Designing a minibinder against a DUF2889 domain protein

The target is a DUF2889 domain-containing protein from Pseudomonadota: MAIAAQPFERHIVYRLERAADGMLILTATLTDRFHDIAVEVRAHPQTLVVHSARADFLRYPCLDCPNAATGMQKLVGLIIGKGLNKALNKALGGITGCGNLRTLLAGLLPLALNARAAAGCQSEEEAQHLIHEQLVGTCAGYAKPPVPGP

The 64-residue binder starts as: SDFDLIKVKFYNKKGQLVSILFSSEEEDVKEMIEEGKKRGQKYYLKKYDLDGKVIEEIKEKLNN

In silico complex, binder last:
């Protein structure tokens, strides 16, 4: 018999789009019983250099939660690529309040790699080959290097 | 490109910090400040040169 208590749900949405000037706009929202947090990162579509980073705390459980956004400063100038998780841990790691931002950004920022790979490709096969190279060693489906393309 | 860093803190009407923006793009900053004003927010802006020296500072008071 189900308990009358309401289930705890968390909704995370990632979105990538282009601004009118061609800049990548990477947005994420996290909504649950205690939080309504949005992040926005703008990055150059080819170099993947981060030009801006913003965190909005629309609902949060404590007065100090917005101060956790100070680590976002370290994202400006970062090149999204290899070593991203290390950079995120360095900027936003450790203590309570940065964990949600780190989780959001770790899921969000790699979309820029996929977008660049797809935009630079002449075919879907070429794009899939580039994505495979990025994922080698991350799961059983990518245990081997990609087969050279046409 | 090399750029000066802009940091903007946004505060609600109760004086609570609710948002922080870091940017090298002045037009993005202007856009976000205007969006904050629509929500009744005030802002505190600092601009830093590449050496980390503050070269501009604006603090909008809650009850102008």
């Amino acid at each position: 018999m189900a308990i009358a208590a309401q289930p705890f749900e968390r909704h995370i949405v990632y979105r990538l789009e282009r601004a009118a000037d061609g800049m990548l706009i990477l947005t994420a929202t996290l909504t649950d019983r205690f939080h309504d947090i949005a992040v926005e990162v703008r990055a150059h579509p080819q170099t993947l250099v981060v030009h801006s980073a913003r965190a909005d705390f629309l609902r949060y459980p404590c007065l100090d939660c917005p101060n956790a956004a100070t680590g976002m400063q370290k994202l400006v100038g970062l090149i999204i690529g290899k070593g991203l998780n290390k950079a995120l841990n360095k900027a936003l790691g450790g203590i309570t309040g940065c964990g949600n931002l780190r989780t959001l950004l770790a899921g969000l920022l790699p979309l820029a790699l996929n977008a660049r790979a797809a935009a630079g490709c002449q075919s879907e096969e070429e794009a899939q080959h580039l994505i495979h190279e990025q994922l080698v060693g991350t799961c059983a489906g990518y245990a081997k290097p990609p087969v050279p393309g046409p | 490109s090399d750029f000066d860093l802009i940091k903007v803190k946004f505060y609600n009407k109760k004086g609570q910090l609710v948002s922080i923006l870091f940017s090298s793009e002045e037009e993005d900053v202007k856009e976000m400040i205007e969006e904050g004003k629509k929500r009744g927010q005030k802002y505190y802006l600092k601009k830093y040169d590449l050496d980390g020296k503050v070269i501009e500072e604006i603090k909008e008071k809650l009850n102008n």

The binder's second strand pairs with the target strand running from His51 to Phe57. Target residues Pro66 to Gln73 form a helical surface alongside, and Arg42 and Arg54 face the binder's first helix. All structures and binding effects here are computed, not measured. Each mutant is compared with the parent sequence, the best design up to that point.

Is V18Y/S23V predicted to bind worse than the parent sequence? Yes, and no reliable complex emerges. Binder Val18 pairs with target Phe57 through its backbone, while Ser23 rests on target Ser52. Either larger side chain might crowd the paired strands.

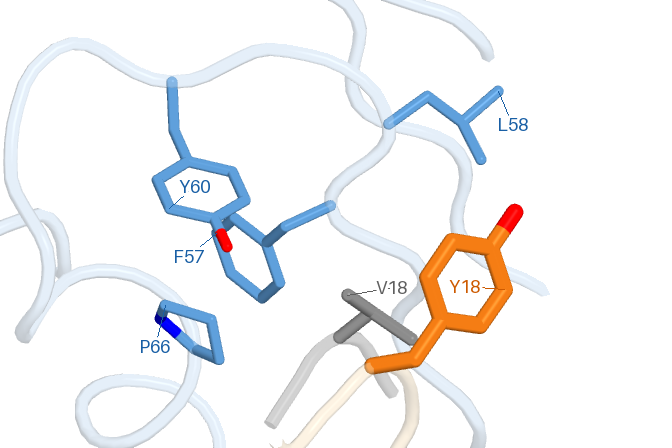
V18Y near target Phe57, Tyr60 and Pro66, with the old side chain gray, the new one orange and target residues blue. The close-ups each come from a single predicted structure, whose polar contacts are dashed; the text follows the consensus of the predictions, so the two can differ.

Is a colleague right to expect weaker binding from S19E/M32S? Yes, the prediction agrees, and the docking becomes uncertain. Binder Ser19 hydrogen-bonds to target Arg54, Asp56 and the Ala55 backbone, so glutamate may put one negative charge beside another. Shortening binder Met32 may also sacrifice packing on Arg54.

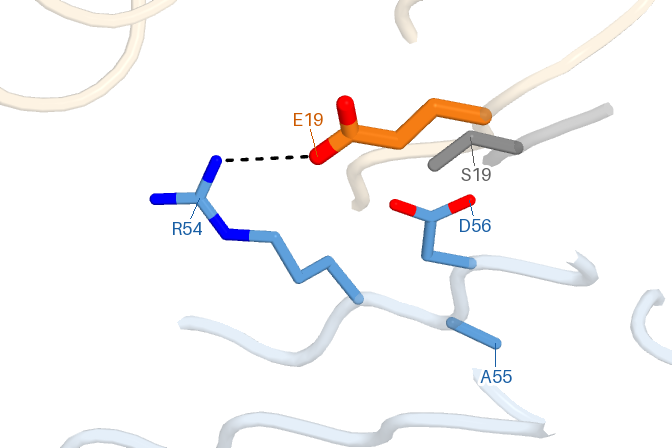
S19E with target Arg54, Ala55 and Asp56.

Is predicted binding gained or reduced with I20V/F22Y/E31N? Gained, by a wide margin. Binder position 20 shifts its packing from target Ala69 to Ala55, and Tyr22 keeps phenylalanine's contacts with target Thr70, Met72 and Gln73. Asn31 gives up a salt bridge to target Arg42. Elsewhere, binder Lys7 gains a hydrogen bond to Gln73, and binder Ser23 gains bonds to target His51 and Ser52. The strand may sit better, though no single mutation can take the credit. This becomes the parent sequence.

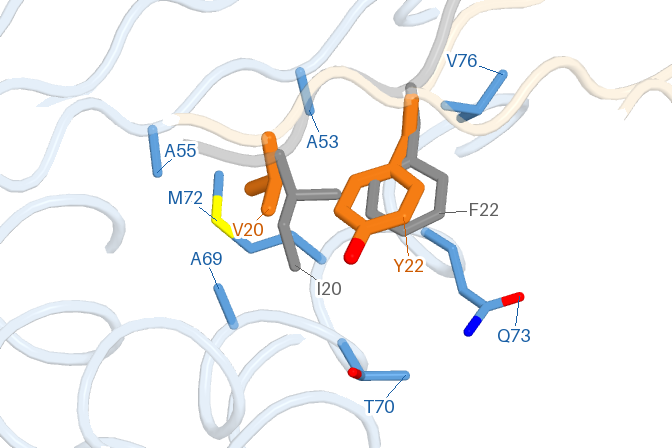
F22Y and I20V among target Ala53, Ala55, Ala69, Thr70, Met72 and Gln73.

Which direction does predicted binding move with S24W/E25S? Upward. Binder Trp24 keeps serine's backbone pairing with target His51 and now lies against target Val49, His51, Val76 and Gly77. Covering this largely nonpolar patch with a broad ring plausibly outweighs the hydrogen bond to His51 lost with binder Glu25. Both mutations are carried forward.

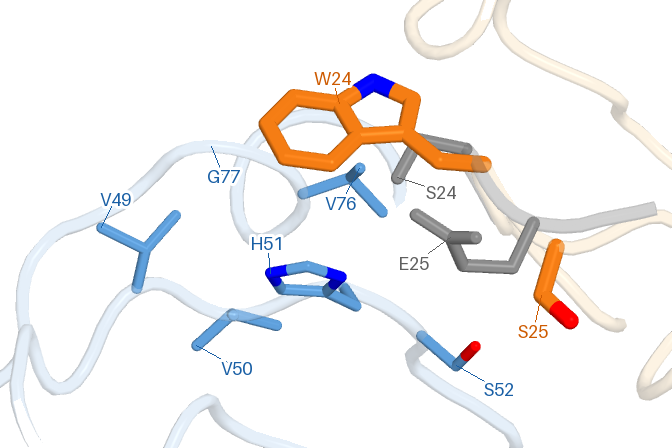
S24W and E25S by target Val49, His51, Ser52, Val76 and Gly77.

Does W24P/M32A/K61D enhance predicted binding? No, it reduces it sharply, and the binder shifts position. Its Pro24 retains only packing on target His51, losing the wider patch and the backbone hydrogen bond, which fits proline's lack of an amide hydrogen. Binder Ala32 hardly reaches target Arg54, and position 61 has no lasting target contact in either form.

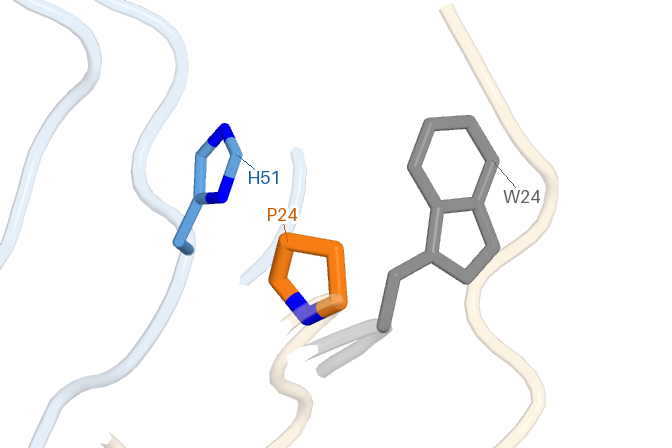
W24P beside target His51, with the old binder laid onto the new pose.

Is S25E/N31E worse in the prediction than the parent sequence? Yes. The binder's restored Glu25 hydrogen-bonds to target His51, and its restored Glu31 forms a salt bridge with target Arg42. These added contacts do not explain the decline, a reminder that an extra polar bond need not be a net gain.

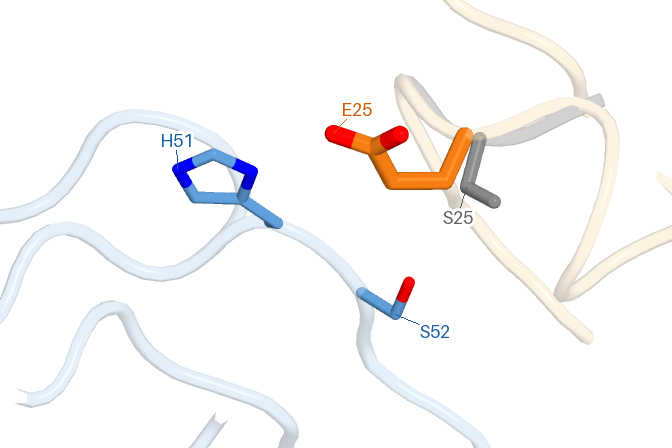
S25E near target His51 and Ser52.

Should we share a colleague's expectation that Q16S/L21A/S25G binds more poorly? Yes, the modelled loss is large. Binder Ala21 still touches target Arg54 but offers less surface than leucine. Gly25 loses a faint contact with target Ser52 and may loosen the binder's loop, while position 16 stays at the fringe. The hydrogen bonds from binder Lys7 to target Gln73 and binder Ser23 to Ser52 also disappear, although Ser19 gains others.

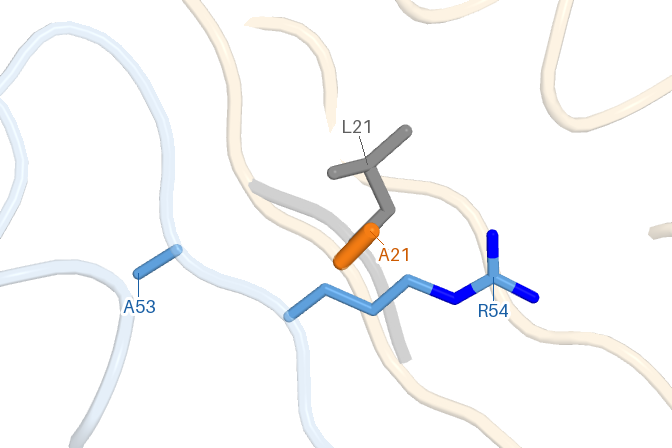
L21A beside target Ala53 and Arg54.

Is modelled binding gained or reduced with L17I/V18L/S19H? Greatly reduced, leaving no dependable pose. In the parent sequence, Leu17 lies on target Pro66 and Asn67, Val18 pairs with target Phe57, and Ser19 bonds to target Asp56. A histidine ring may not fit in serine's place, but three neighbours change at once.

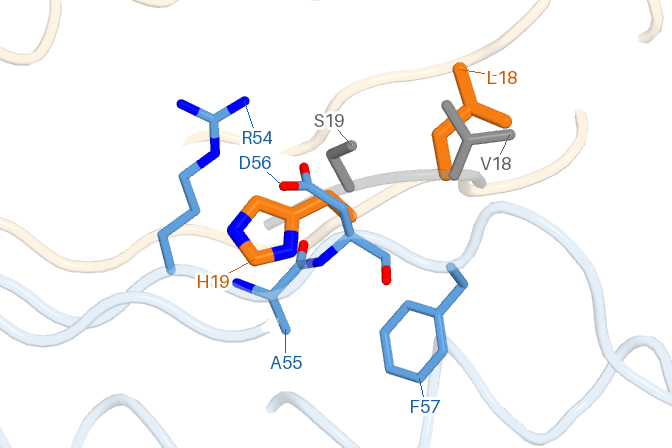
S19H and V18L by target Arg54 to Phe57, with the mutant laid onto the earlier pose.

Which way does predicted binding go with S25E/D28H/M32Q? Upward. Binder Glu25 now forms a salt bridge with target Arg42, hydrogen-bonds to target Ser52 and packs on target His51, despite the like charge of target Asp21 nearby. Binder His28 packs on Arg42 in place of aspartate's salt bridge, and Gln32 replaces methionine's packing on target Arg54 with a hydrogen bond. S25E was also part of a weaker mutant, so its value may depend on its neighbours: removing Asp28 could free Arg42 for it. All three enter the parent sequence.

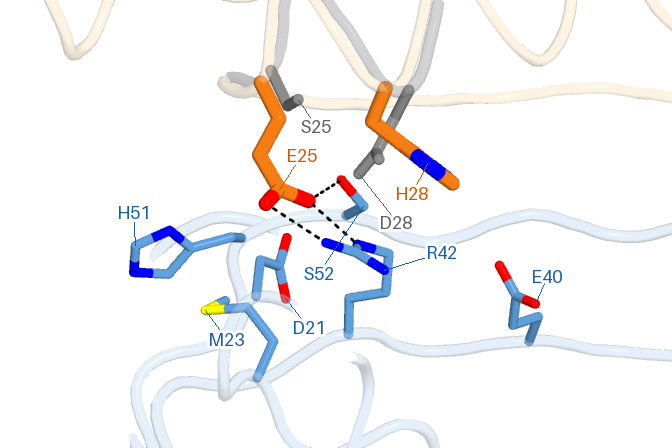
S25E and D28H near target Asp21, Arg42, His51 and Ser52.

Does L17I/S19K/W24I strengthen predicted binding? No, it falls steeply, with no convincing placement of the binder. Lysine might seem to suit target Asp56, but it is much longer than binder Ser19 and would also sit near positive target Arg54. Isoleucine probably cannot cover the patch under binder Trp24, and may alter Leu17's fit on target Pro66.

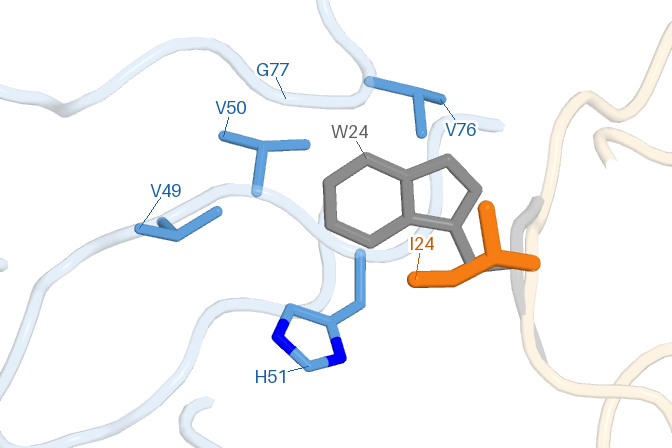
W24I by target Val49, His51, Val76 and Gly77, with the mutant laid onto the earlier pose.

Is S19Q/V20I/W24L expected to bind worse than the parent sequence? Yes, far worse, and its pose is unresolved. Glutamine can hydrogen-bond, but perhaps not at the short range of binder Ser19, and leucine offers the target less surface than Trp24. Ile20 docked in the starting design, so it seems the least likely cause.

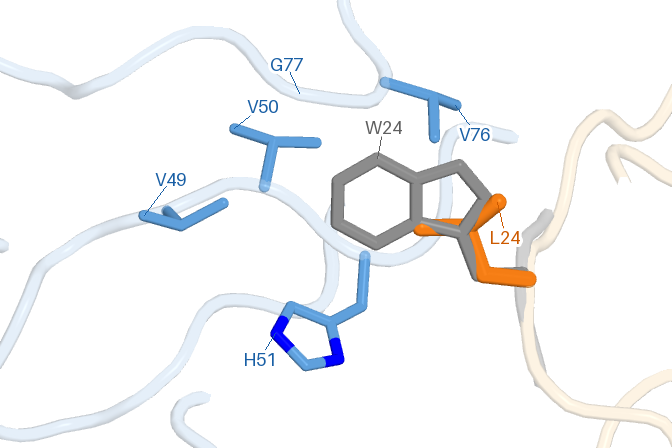
W24L by target Val49, His51, Val76 and Gly77, with the mutant laid onto the earlier pose.

A colleague expects Y22W/S23V/E25L to bind more poorly; does the prediction agree? Yes, emphatically, and it yields no trustworthy complex. Tryptophan may be too large where binder Tyr22 meets target Met72 and Gln73. Valine and leucine cannot make the side-chain hydrogen bonds of binder Ser23 and Glu25 to target Ser52, and the salt bridge to target Arg42 is forfeited too.

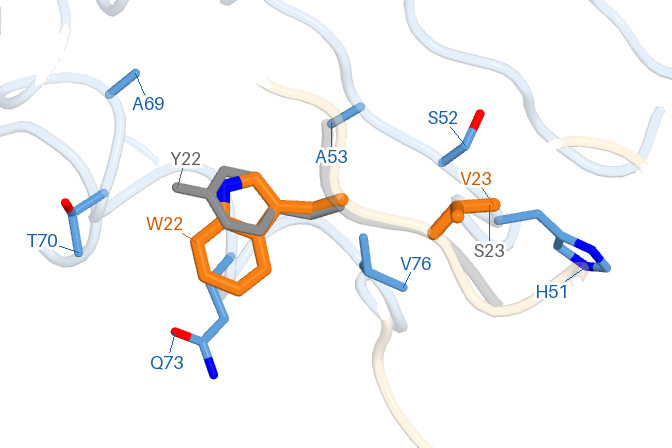
Y22W and S23V near target His51, Ser52, Ala53, Thr70 and Gln73.

Is computed binding gained or reduced with L5G/V20S/E25R? Much reduced, and the binder finds no settled position. Glycine removes the side chain with which binder Leu5 touches target Val76, and serine favors a strand less than binder Val20 does. Arginine at binder position 25 could turn attraction to target Arg42 into repulsion.

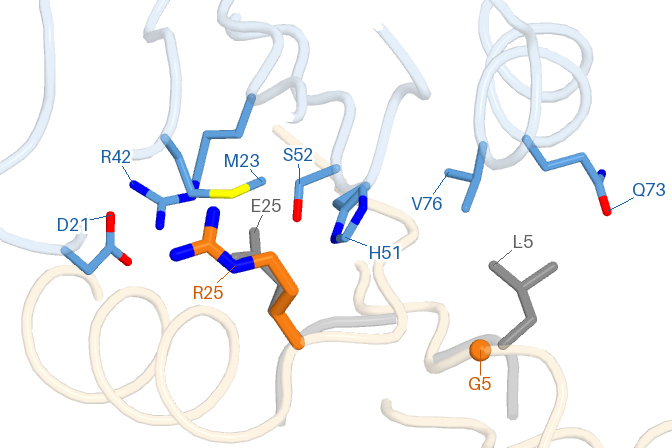
E25R and L5G with target Asp21, Arg42, Gln73 and Val76, the mutant laid onto the earlier pose.

Which direction does predicted binding take with E25N/H28S? Downward, by a lot. Neither shorter side chain holds a contact with the target, so both of these links to target Arg42 vanish. The hydrogen bonds from binder Lys7 to target Gln73 and binder Ser23 to target Ser52 go too. Polarity without sufficient reach appears inadequate here.

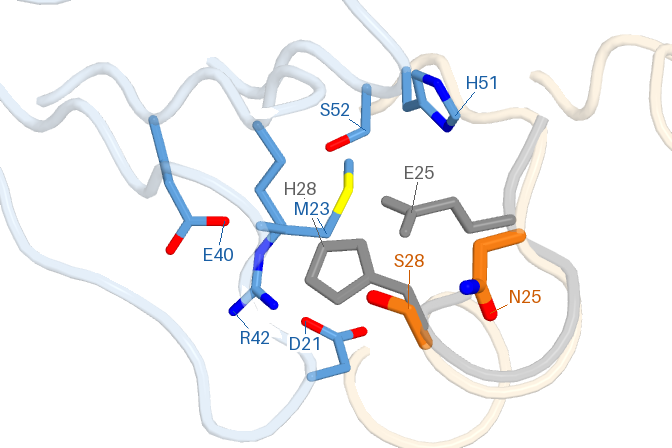
E25N and H28S near target Arg42, His51 and Ser52.

Does L17K/S19M improve modelled binding? No, it weakens it greatly, and no credible pose remains. Lysine brings a charge to where binder Leu17 packs on target Pro66 and Asn67. Methionine lacks the hydroxyl that binder Ser19 offers to target Arg54 and Asp56. Either could be responsible.

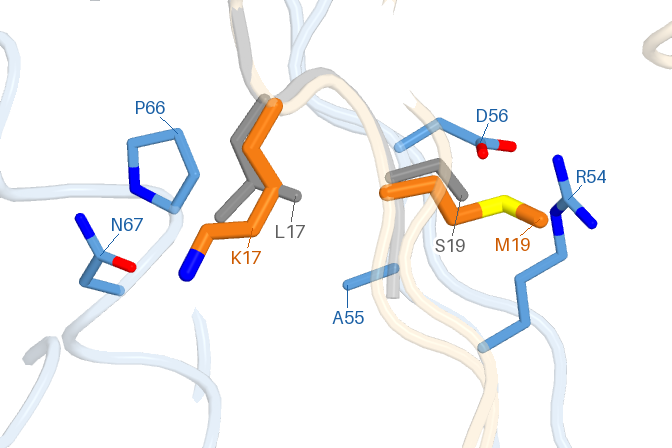
S19M and L17K near target Arg54, Asp56, Pro66 and Asn67, with the mutant laid onto the earlier pose.

Is L17M/S19T/L21A predicted to be worse than the parent sequence? Yes, much worse, again without a reliable pose. Threonine keeps the hydroxyl of binder Ser19, but its extra methyl may crowd the site. Binder Leu17's packing on target Pro66 and Leu21's on target Arg54 are altered as well, so threonine cannot be singled out.

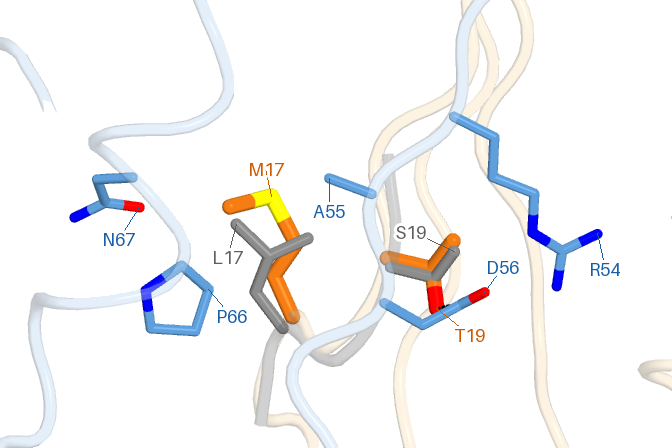
S19T and L17M near target Arg54, Asp56, Pro66 and Asn67.

The best design overall, predicted to bind far better than the start, carries I20V/F22Y/S24W/D28H/E31N/M32Q, with position 25 back at glutamate: SDFDLIKVKFYNKKGQLVSVLYSWEEEHVKNQIEEGKKRGQKYYLKKYDLDGKVIEEIKEKLNN

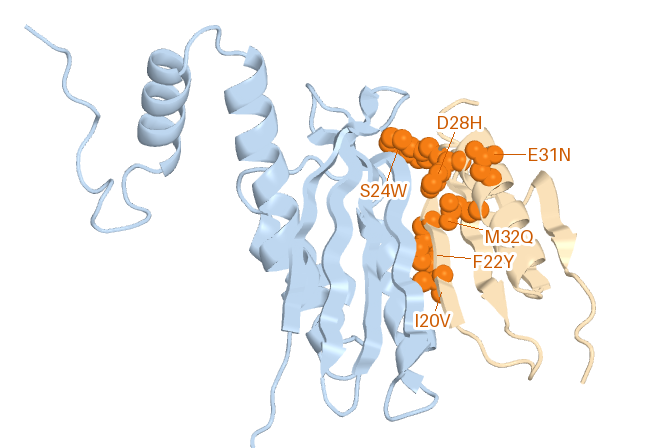
The final complex, with the target pale blue, the binder pale orange and side chains that differ from the start as orange spheres.

The predictions favor a binder whose residues 18, 20, 22 and 24 pair through their backbones with target Phe57, Ala55, Ala53 and His51. Along this stretch they favor leucine at binder position 17 against target Pro66, valine at 20, leucine at 21 against target Arg54, tyrosine at 22 against target Met72 and Gln73, and tryptophan at 24 over target Val49, Val76 and Gly77. Small serines suit binder positions 19 and 23, facing target Asp56 and Ser52. The target's arginines are best met by binder Glu25 with His28 at Arg42, and Gln32 at Arg54.

The same predictions argue against enlarging the binder's Ser19 or Ser23, replacing Trp24 with proline or a smaller aliphatic residue, shrinking Leu21, or shortening Glu25 and His28 together. Every mutant changes several residues, so these preferences are inferred from combinations.